# Fitting a helical minibinder to a DUF1214 protein

How can a small helical protein cover a surface where aromatic rings sit among charged and hydrogen-bonding groups? It must bury the rings without leaving polar groups unpaired. That is the problem posed by this DUF1214 domain-containing protein from Ruminococcus, whose sequence here may represent a single domain.

Target: MIQDSAYVVAAADDSGAPLESRNRYRLHIPADGYPHASVFWSITLYGEPSKYLVPNPIGRFKINTYDLQDGSVEKNPDGSLDIFISADESEEELARKNWLPAPKTEEHFSLALRVYTPDEQTIRGEWEPPVLERI

Starting binder: DPLYEIYMAILDGLGRVPEEVFKGLLKKYKDVSDEVWEELIKMFEKQPAVPQSILDKAKKELKEIVNQ

Backbone model:
């Protein structure tokens, strides 16, 4: 069923600064930038250095293909996706719906993007991972 | 790190994933050594975010697959 996966772990933002739990971030996937996964893709957040999933009020540890399919997260009108990472929940409607919680008990975190059964373009590194921007 | 890679894959299958997909992830790694599995189980037992009942179910399903 699942033969291969490709993954990228990010521990720094687009400026090269470490990901800090007290900051707010936006992960943007352009409409044509979704991972090419024949089974599913996943963006999972881990506390650093523990490498544990992060306890949080909504029980969300990741955002994946199935969250898009069931409407748990919402695409922008142009088909792109914004995921909002912060320790505290936002009052803005989209940022709250597309929230991926950062730790309150660890100063740093990482994101693992993983593609379950990637196409050849992804395996060869011809797909570009989404960019994480501090906001 | 091969241990961390497997750790992440199994955690991706815990929750918000169809059960058949999770079983497929477990089967992919069924041939890793007993020593690797013992380390993975220790890492999973320390997970503060995942309920123990879910971890216990996952460990039981893995044991059934490995013992096939």
């Amino acid at each position: 069923m699942i033969q291969d996966s490709a993954y990228v772990v990010a521990a720094a933002d687009d400026s090269g600064a470490p990901l800090e739990s007290r900051n707010r971030y936006r992960l943007h996937i352009p409409a044509d930038g979704y991972p090419h996964a024949s089974v599913f893709w996943s963006i999972t957040l881990y506390g650093e250095p523990s490498k544990y999933l992060v306890p949080n009020p909504i029980g969300r540890f990741k955002i994946n293909t199935y969250d898009l399919q069931d409407g748990s997260v919402e695409k922008n009108p142009d088909g792109s996706l914004d995921i909002f990472i912060s320790a505290d929940e936002s009052e803005e409607e989209l940022a709250r719906k597309n929230w991926l919680p950062a730790p309150k008990t660890e100063e740093h975190f990482s994101l693992a993007l993983r593609v379950y059964t990637p196409d050849e373009q992804t395996i060869r590194g011809e797909w570009e991972p989404p960019v994480l921007e501090r906001i | 790190d091969p241990l961390y890679e497997i750790y992440m894959a199994i955690l991706d299958g815990l929750g918000r994933v169809p059960e058949e997909v999770f079983k497929g992830l477990l089967k992919k790694y069924k041939d890793v050594s007993d020593e690797v599995w013992e380390e993975l189980i220790k890492m999973f037992e320390k997970q503060p975010a995942v309920p123990q009942s879910i971890l216990d179910k996952a460990k039981k399903e893995l044991k059934e697959i490995v013992n096939q």

All structures and outcomes are computed from models of the interface, not measured. Each trial is compared with the reference, the best design so far, beginning with the starting binder. Residues belong to the binder unless identified as the target's.

## The loop between helices 1 and 2

Trial 1. What follows from Val17→Tyr and Gln47→Phe?

Prediction: The pair is strongly disfavored. In the reference, Val17 rests against target Phe40 and Tyr66, while Gln47, in a later loop, hydrogen-bonds to the backbone of target Leu53. Phenylalanine cannot make that side-chain bond, and tyrosine may crowd the target's rings, but no reliable pose emerges to check either idea.

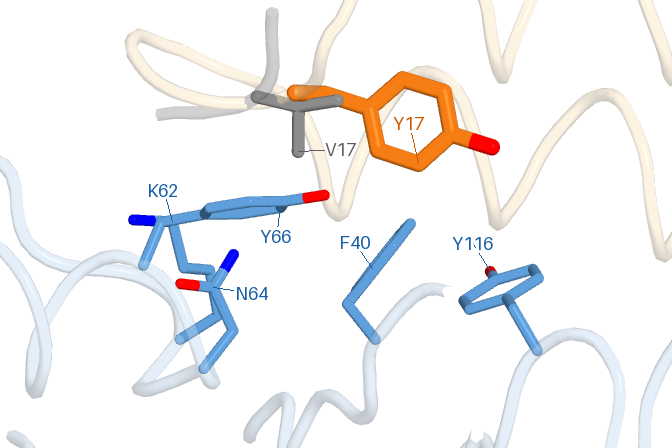
Val17→Tyr near target Phe40 and Tyr66, with the old side chain gray, the new one orange and target residues blue. Throughout, dashed lines are the polar contacts of just the one model drawn; the text follows the consensus of the predictions, so the two can differ.

Trial 2. How do Arg16→Trp and Pro18→Leu fare?

Prediction: They score far below the reference, with the binder's placement uncertain. Arg16 forms salt bridges with target Asp67 and Asp70, which tryptophan cannot replace. Pro18 lies against target Tyr66 and probably also stiffens the loop.

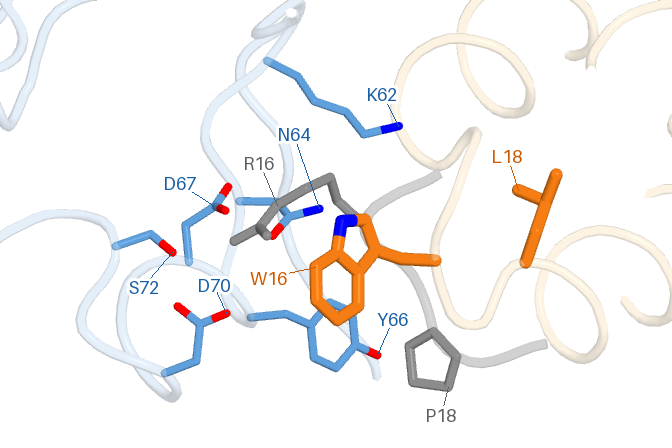
Arg16→Trp and Pro18→Leu, overlaid on the earlier pose, near target Tyr66, Asp67 and Asp70.

## The faces of helices 1 and 2

Trial 3. What do Met8→Asn and Leu25→Phe do?

Prediction: The modelled interface deteriorates sharply, leaving no dependable geometry. Met8 in helix 1 contacts target Tyr7 and Tyr46, and Leu25 in helix 2 contacts target Ile2 and Tyr116. Short, polar asparagine may cover the rings poorly, though either mutation could be responsible.

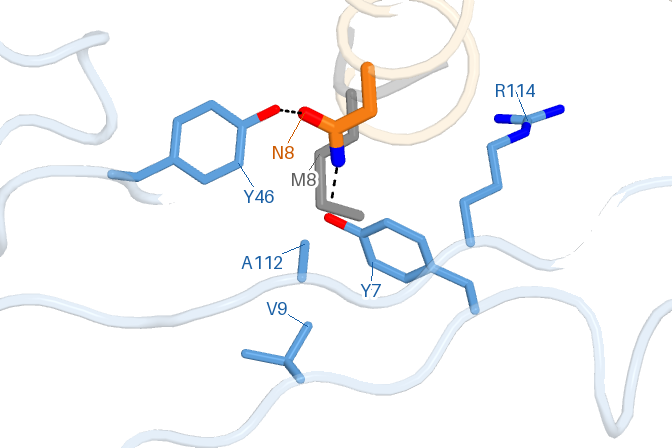
Met8→Asn near target Tyr7 and Tyr46.

Trial 4. What about Met8→Ile with Lys28→Tyr?

Prediction: This is predicted to impair binding severely. Lys28 in helix 2 sits near the like charge of target Arg114, yet the variant lacking that charge finds no convincing pose. Branched isoleucine may lack methionine's flexible reach.

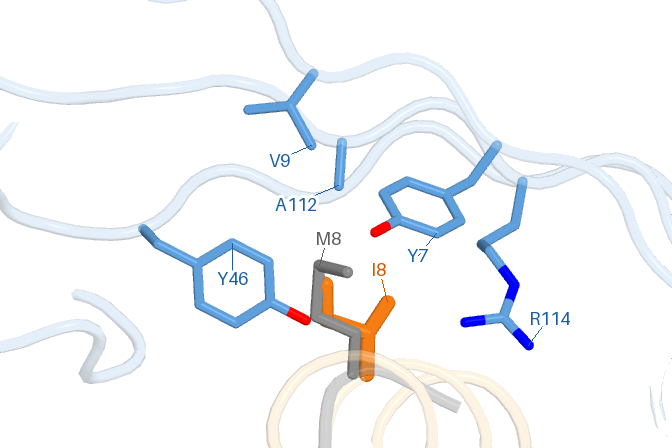
Met8→Ile near target Tyr7, Val9 and Tyr46.

Trial 5. How does the calculation treat Leu14→Phe, Val21→Met and Tyr29→Phe?

Prediction: It strongly disfavors them. Loop residue Leu14 bonds to target Lys62 through its backbone, Val21 touches target Val39 and Phe40, and Tyr29 hydrogen-bonds to target Arg114. The mutations enlarge two side chains and remove a hydroxyl, but the unresolved pose leaves the cause open.

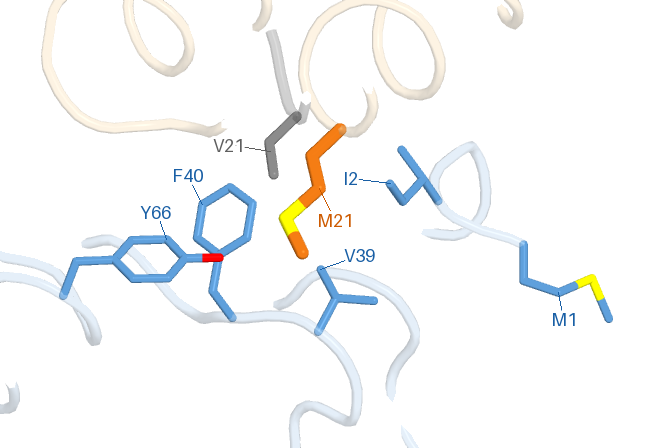
Val21→Met near target Val39 and Phe40.

Trial 6. What comes of Met8→Glu and Asp31→Asn?

Prediction: The pair is predicted to be deleterious, and its pose is unreliable. Asp31, in a loop, has no steady target contact, so suspicion falls on placing a carboxylate against the target's tyrosines.

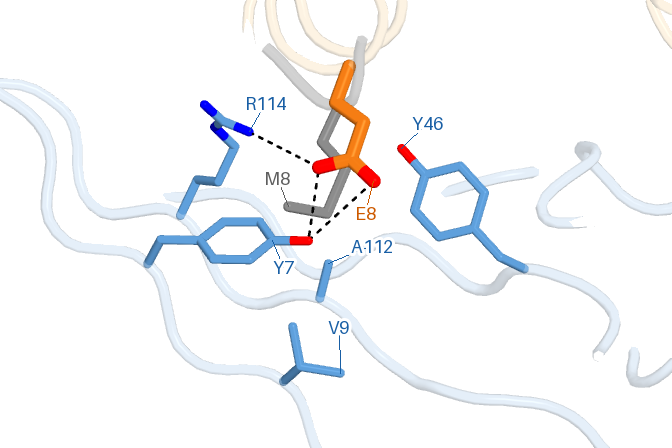
Met8→Glu near target Tyr7, Tyr46 and Arg114.

## The loop and its flanking helices

Trial 7. What is the effect of Arg16→Lys, Val21→Glu and Leu25→Tyr?

Prediction: The modelled interface improves, and this becomes the reference. Lys16 keeps both salt bridges and adds packing on target Tyr66. Glu21 trades target Val39 and Phe40 for Ile2, while Pro18 and Phe22 gain contact with that phenylalanine. Tyr25 extends to target Gln3 and Asp4 and hydrogen-bonds to target Ser5 and Arg114. These gains apparently outweigh losses that include the backbone bonds from Leu14 and Gly15 to target Lys62, though no single mutation can claim the credit.

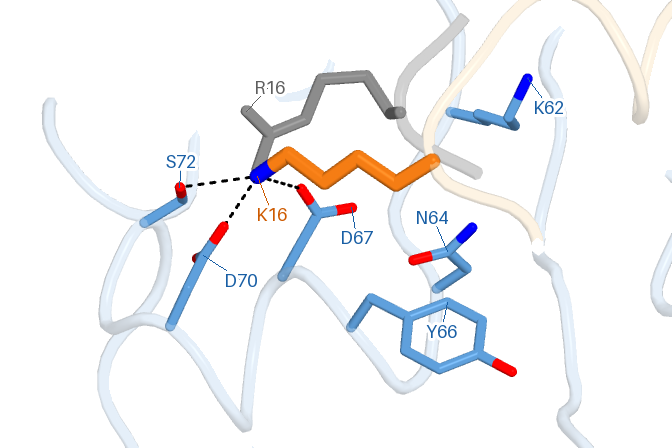
Arg16→Lys near target Tyr66, Asp67 and Asp70.

Trial 8. Where do Glu5→Ala and Val17→His lead?

Prediction: The variant scores far below the reference and cannot be placed with confidence. Alanine forfeits the salt bridge from Glu5 in helix 1 to target Arg114. Histidine, like tyrosine earlier, may fit poorly where Val17 meets target Phe40.

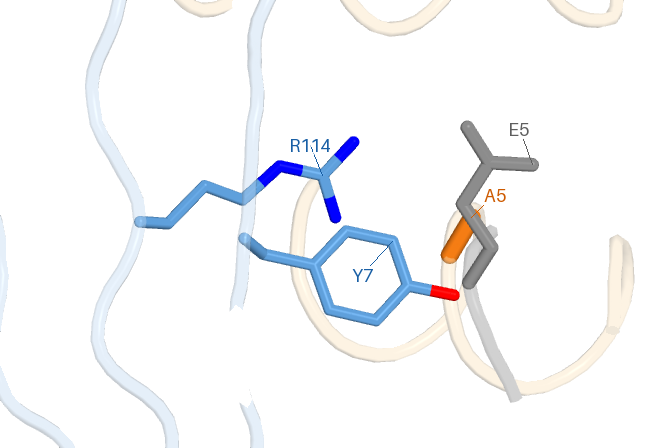
Glu5→Ala, overlaid on the earlier pose, near target Tyr7 and Arg114.

Trial 9. How do Phe22→Tyr and Val50→Ile compare?

Prediction: They are disfavored. Phe22 in helix 2 nestles against target Ile2, Phe40 and Tyr116, whereas Tyr22 only grazes the isoleucine. The hydroxyl may not suit this largely nonpolar spot, and firmer contact between loop residue Ile50 and target Leu53 apparently cannot compensate.

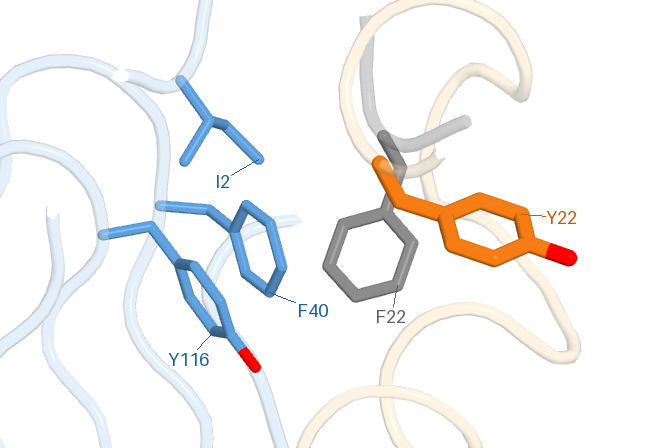
Phe22→Tyr near target Ile2, Phe40 and Tyr116.

Trial 10. What happens with Tyr4→Gln, Glu5→Tyr and Val17→Tyr?

Prediction: The modelled interface deteriorates greatly, with no trustworthy pose. The mutations remove the Tyr4 ring from target Lys51, eliminate Glu5's salt bridge and again put a ring at position 17. Any of these could contribute.

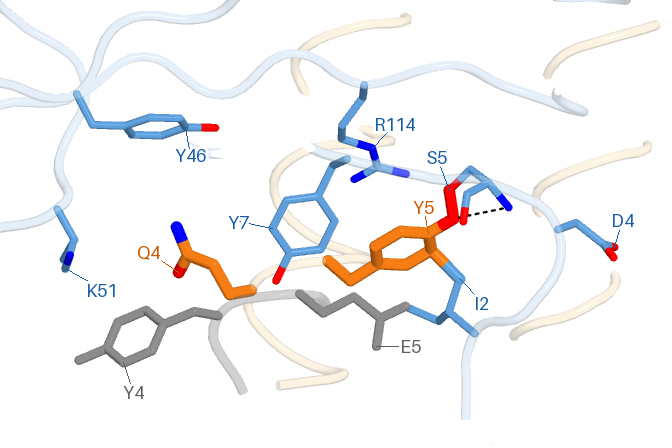
Tyr4→Gln and Glu5→Tyr near target Tyr7, Lys51 and Arg114.

Trial 11. What results from Leu14→Ile and Phe44→Leu?

Prediction: The pair is predicted to be beneficial and is carried forward. Leu14 now only brushes target Lys62, whereas Ile14 restores the backbone hydrogen bond, perhaps because branching near the backbone steadies the loop. Position 44 in helix 3 has no steady target contact either way, but could act through the fold.

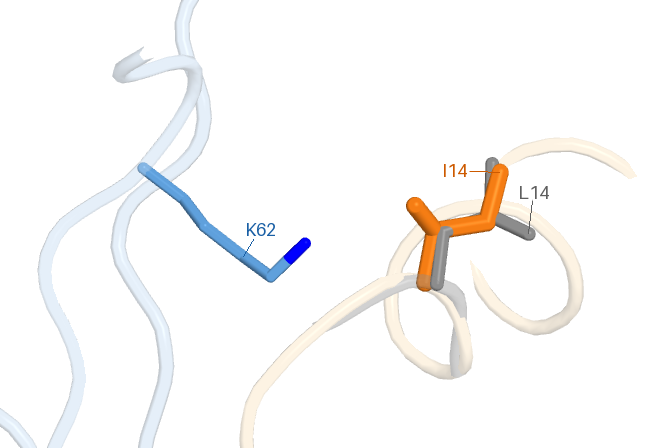
Leu14→Ile near target Lys62.

## Helix 1 and neighboring contacts

Trial 12. What do Ala9→Glu and Tyr25→Asp bring?

Prediction: They are strongly disfavored, and the binding geometry becomes uncertain. Ala9 in helix 1 only skims target Arg114 and Tyr116, whereas Tyr25 packs broadly. Aspartate gives up that ring and may put a negative charge near target Asp4.

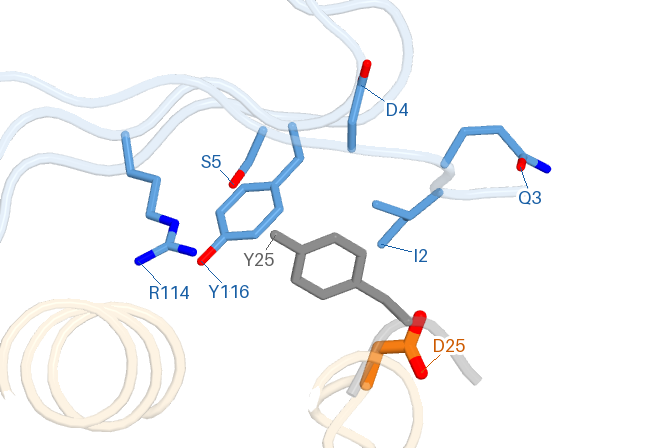
Tyr25→Asp, overlaid on the earlier pose, near target Asp4, Arg114 and Tyr116.

Trial 13. How do Ile14→Ser and Glu21→Ser score?

Prediction: They fall far below the reference. Ser14 loses the backbone bond to target Lys62, and Ser21 loses Glu21's already faint contacts. Asp12 in helix 1 exchanges hydrogen bonds with target Ser42 and Tyr116 for interactions with target Tyr46 and Arg114, suggesting a shift at the center of the interface.

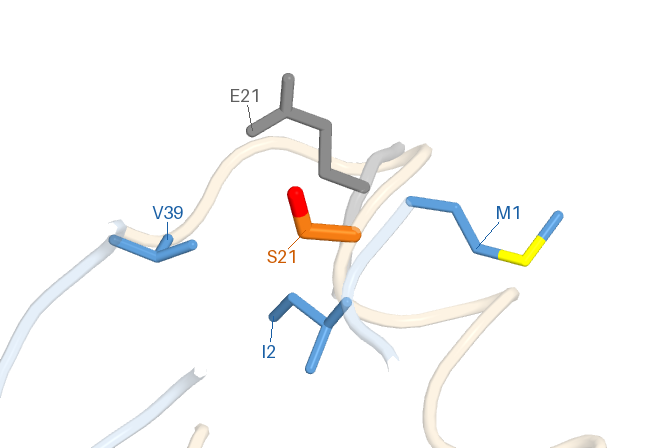
Glu21→Ser near target Met1, Ile2 and Val39.

Trial 14. What is expected of Ala9→Leu and Ala58→Val?

Prediction: They are predicted to improve binding, giving a new reference. Leu9 packs against target Arg114 and Tyr116, plausibly filling space that alanine leaves empty. Lys28 gains a salt bridge to target Asp4 and Tyr25 a hydrogen bond to target Thr117, while Leu11 and Phe22 shed some contacts. Position 58 in helix 4 makes no steady target contact, though an indirect contribution remains possible.

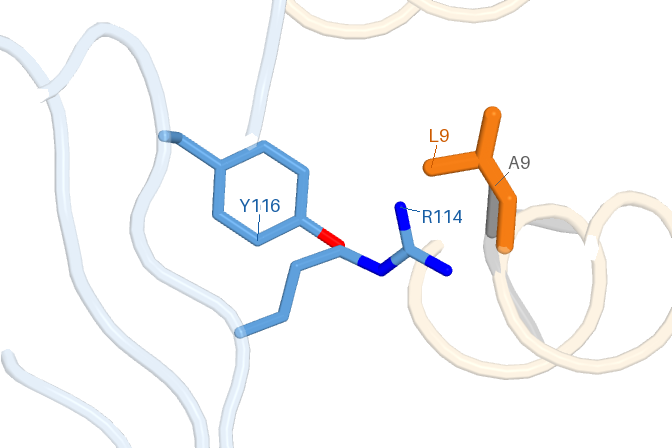
Ala9→Leu near target Arg114 and Tyr116.

Trial 15. What follows from Met8→His and Trp37→Leu?

Prediction: The calculation disfavors them. Met8 spans target Tyr7, Val9 and Tyr46; His8 keeps only the last and adds target Ala112. Phe22 also loses target Phe40. Trp37 in helix 3 has no steady target contact but may support the fold.

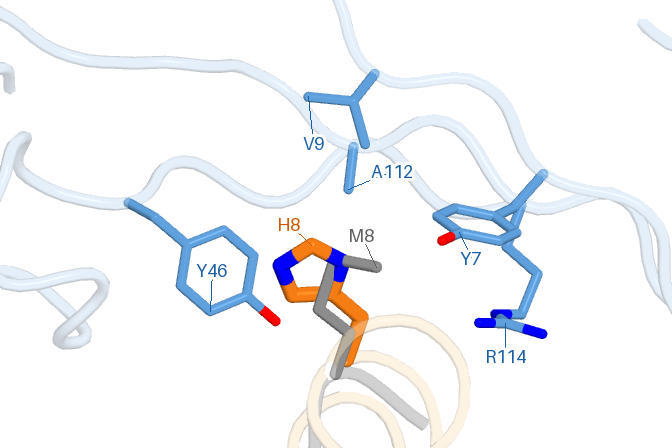
Met8→His near target Tyr7, Val9, Tyr46 and Ala112.

Trial 16. How do Ile14→Asp and Lys16→Ile fare?

Prediction: Together they are predicted to be highly deleterious. Asp14 loses the bond to target Lys62. Ile16 packs on target Phe40, Lys62 and Tyr66 but surrenders both salt bridges and the hydrogen bonds to target Asn64 and Ser72, while Pro18 loses its packing. Nonpolar contact seems a poor substitute for that polar network.

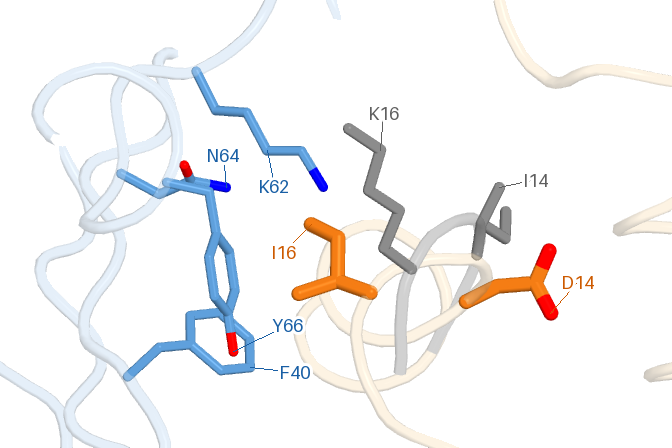
Ile14→Asp and Lys16→Ile, with the old binder overlaid on the new pose, near target Phe40, Lys62 and Tyr66.

Trial 17. What about Met8→His with Ile54→Asp?

Prediction: This scores below the reference. His8 again trades target Tyr7 and Val9 for Ala112. The repeated pattern implicates histidine, although Asp54, without steady target contact, could disturb helix 4.

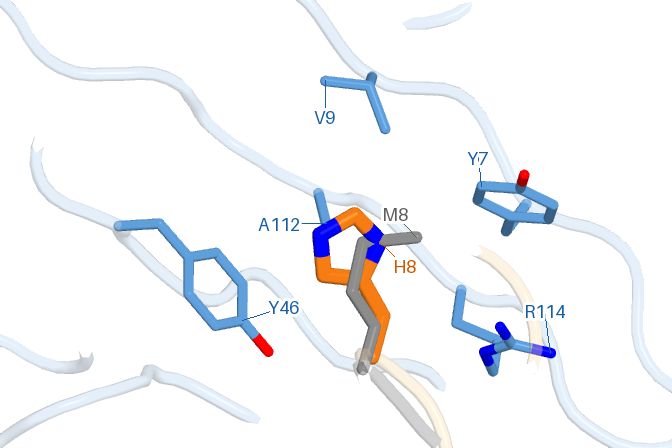
Met8→His near target Tyr7, Val9 and Tyr46.

## The interface as a whole

The best design comes from trial 14, scoring far above the start with a confidently modelled interface. It carries Ala9→Leu, Leu14→Ile, Arg16→Lys, Val21→Glu, Leu25→Tyr, Phe44→Leu and Ala58→Val.

Final binder: DPLYEIYMLILDGIGKVPEEEFKGYLKKYKDVSDEVWEELIKMLEKQPAVPQSILDKVKKELKEIVNQ

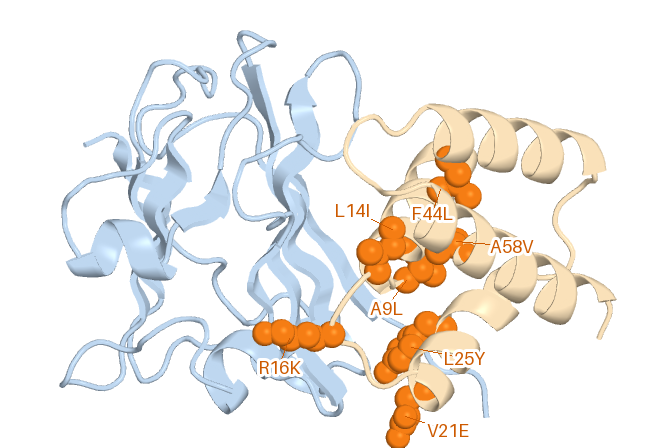
The final complex, with the target pale blue, the binder pale orange and side chains that differ from the start as orange spheres.

Because mutations always come in groups, preferences at single positions are inferences. In helix 1, the predictions favor flexible, nonpolar Met8 against target Tyr7, Val9 and Tyr46, and Leu9 against target Arg114 and Tyr116. Asp12, never mutated, hydrogen-bonds to target Ser42, Thr44 and Tyr116.

In the loop, they favor branched Ile14 with its backbone bonded to target Lys62, a positive charge at 16 for target Asp67 and Asp70, and compact Val17 and Pro18 on target Phe40. In helix 2, they favor Phe22 against target Phe40 and Tyr116, and a ring with a hydroxyl at 25. Residues 46–49 cover the target loop around Tyr52 and Leu53.

The predictions argue against replacing Met8 or Glu5, and against small polar residues at 14, uncharged residues at 16, rings at 17, a hydroxyl at 22 and aspartate at 25.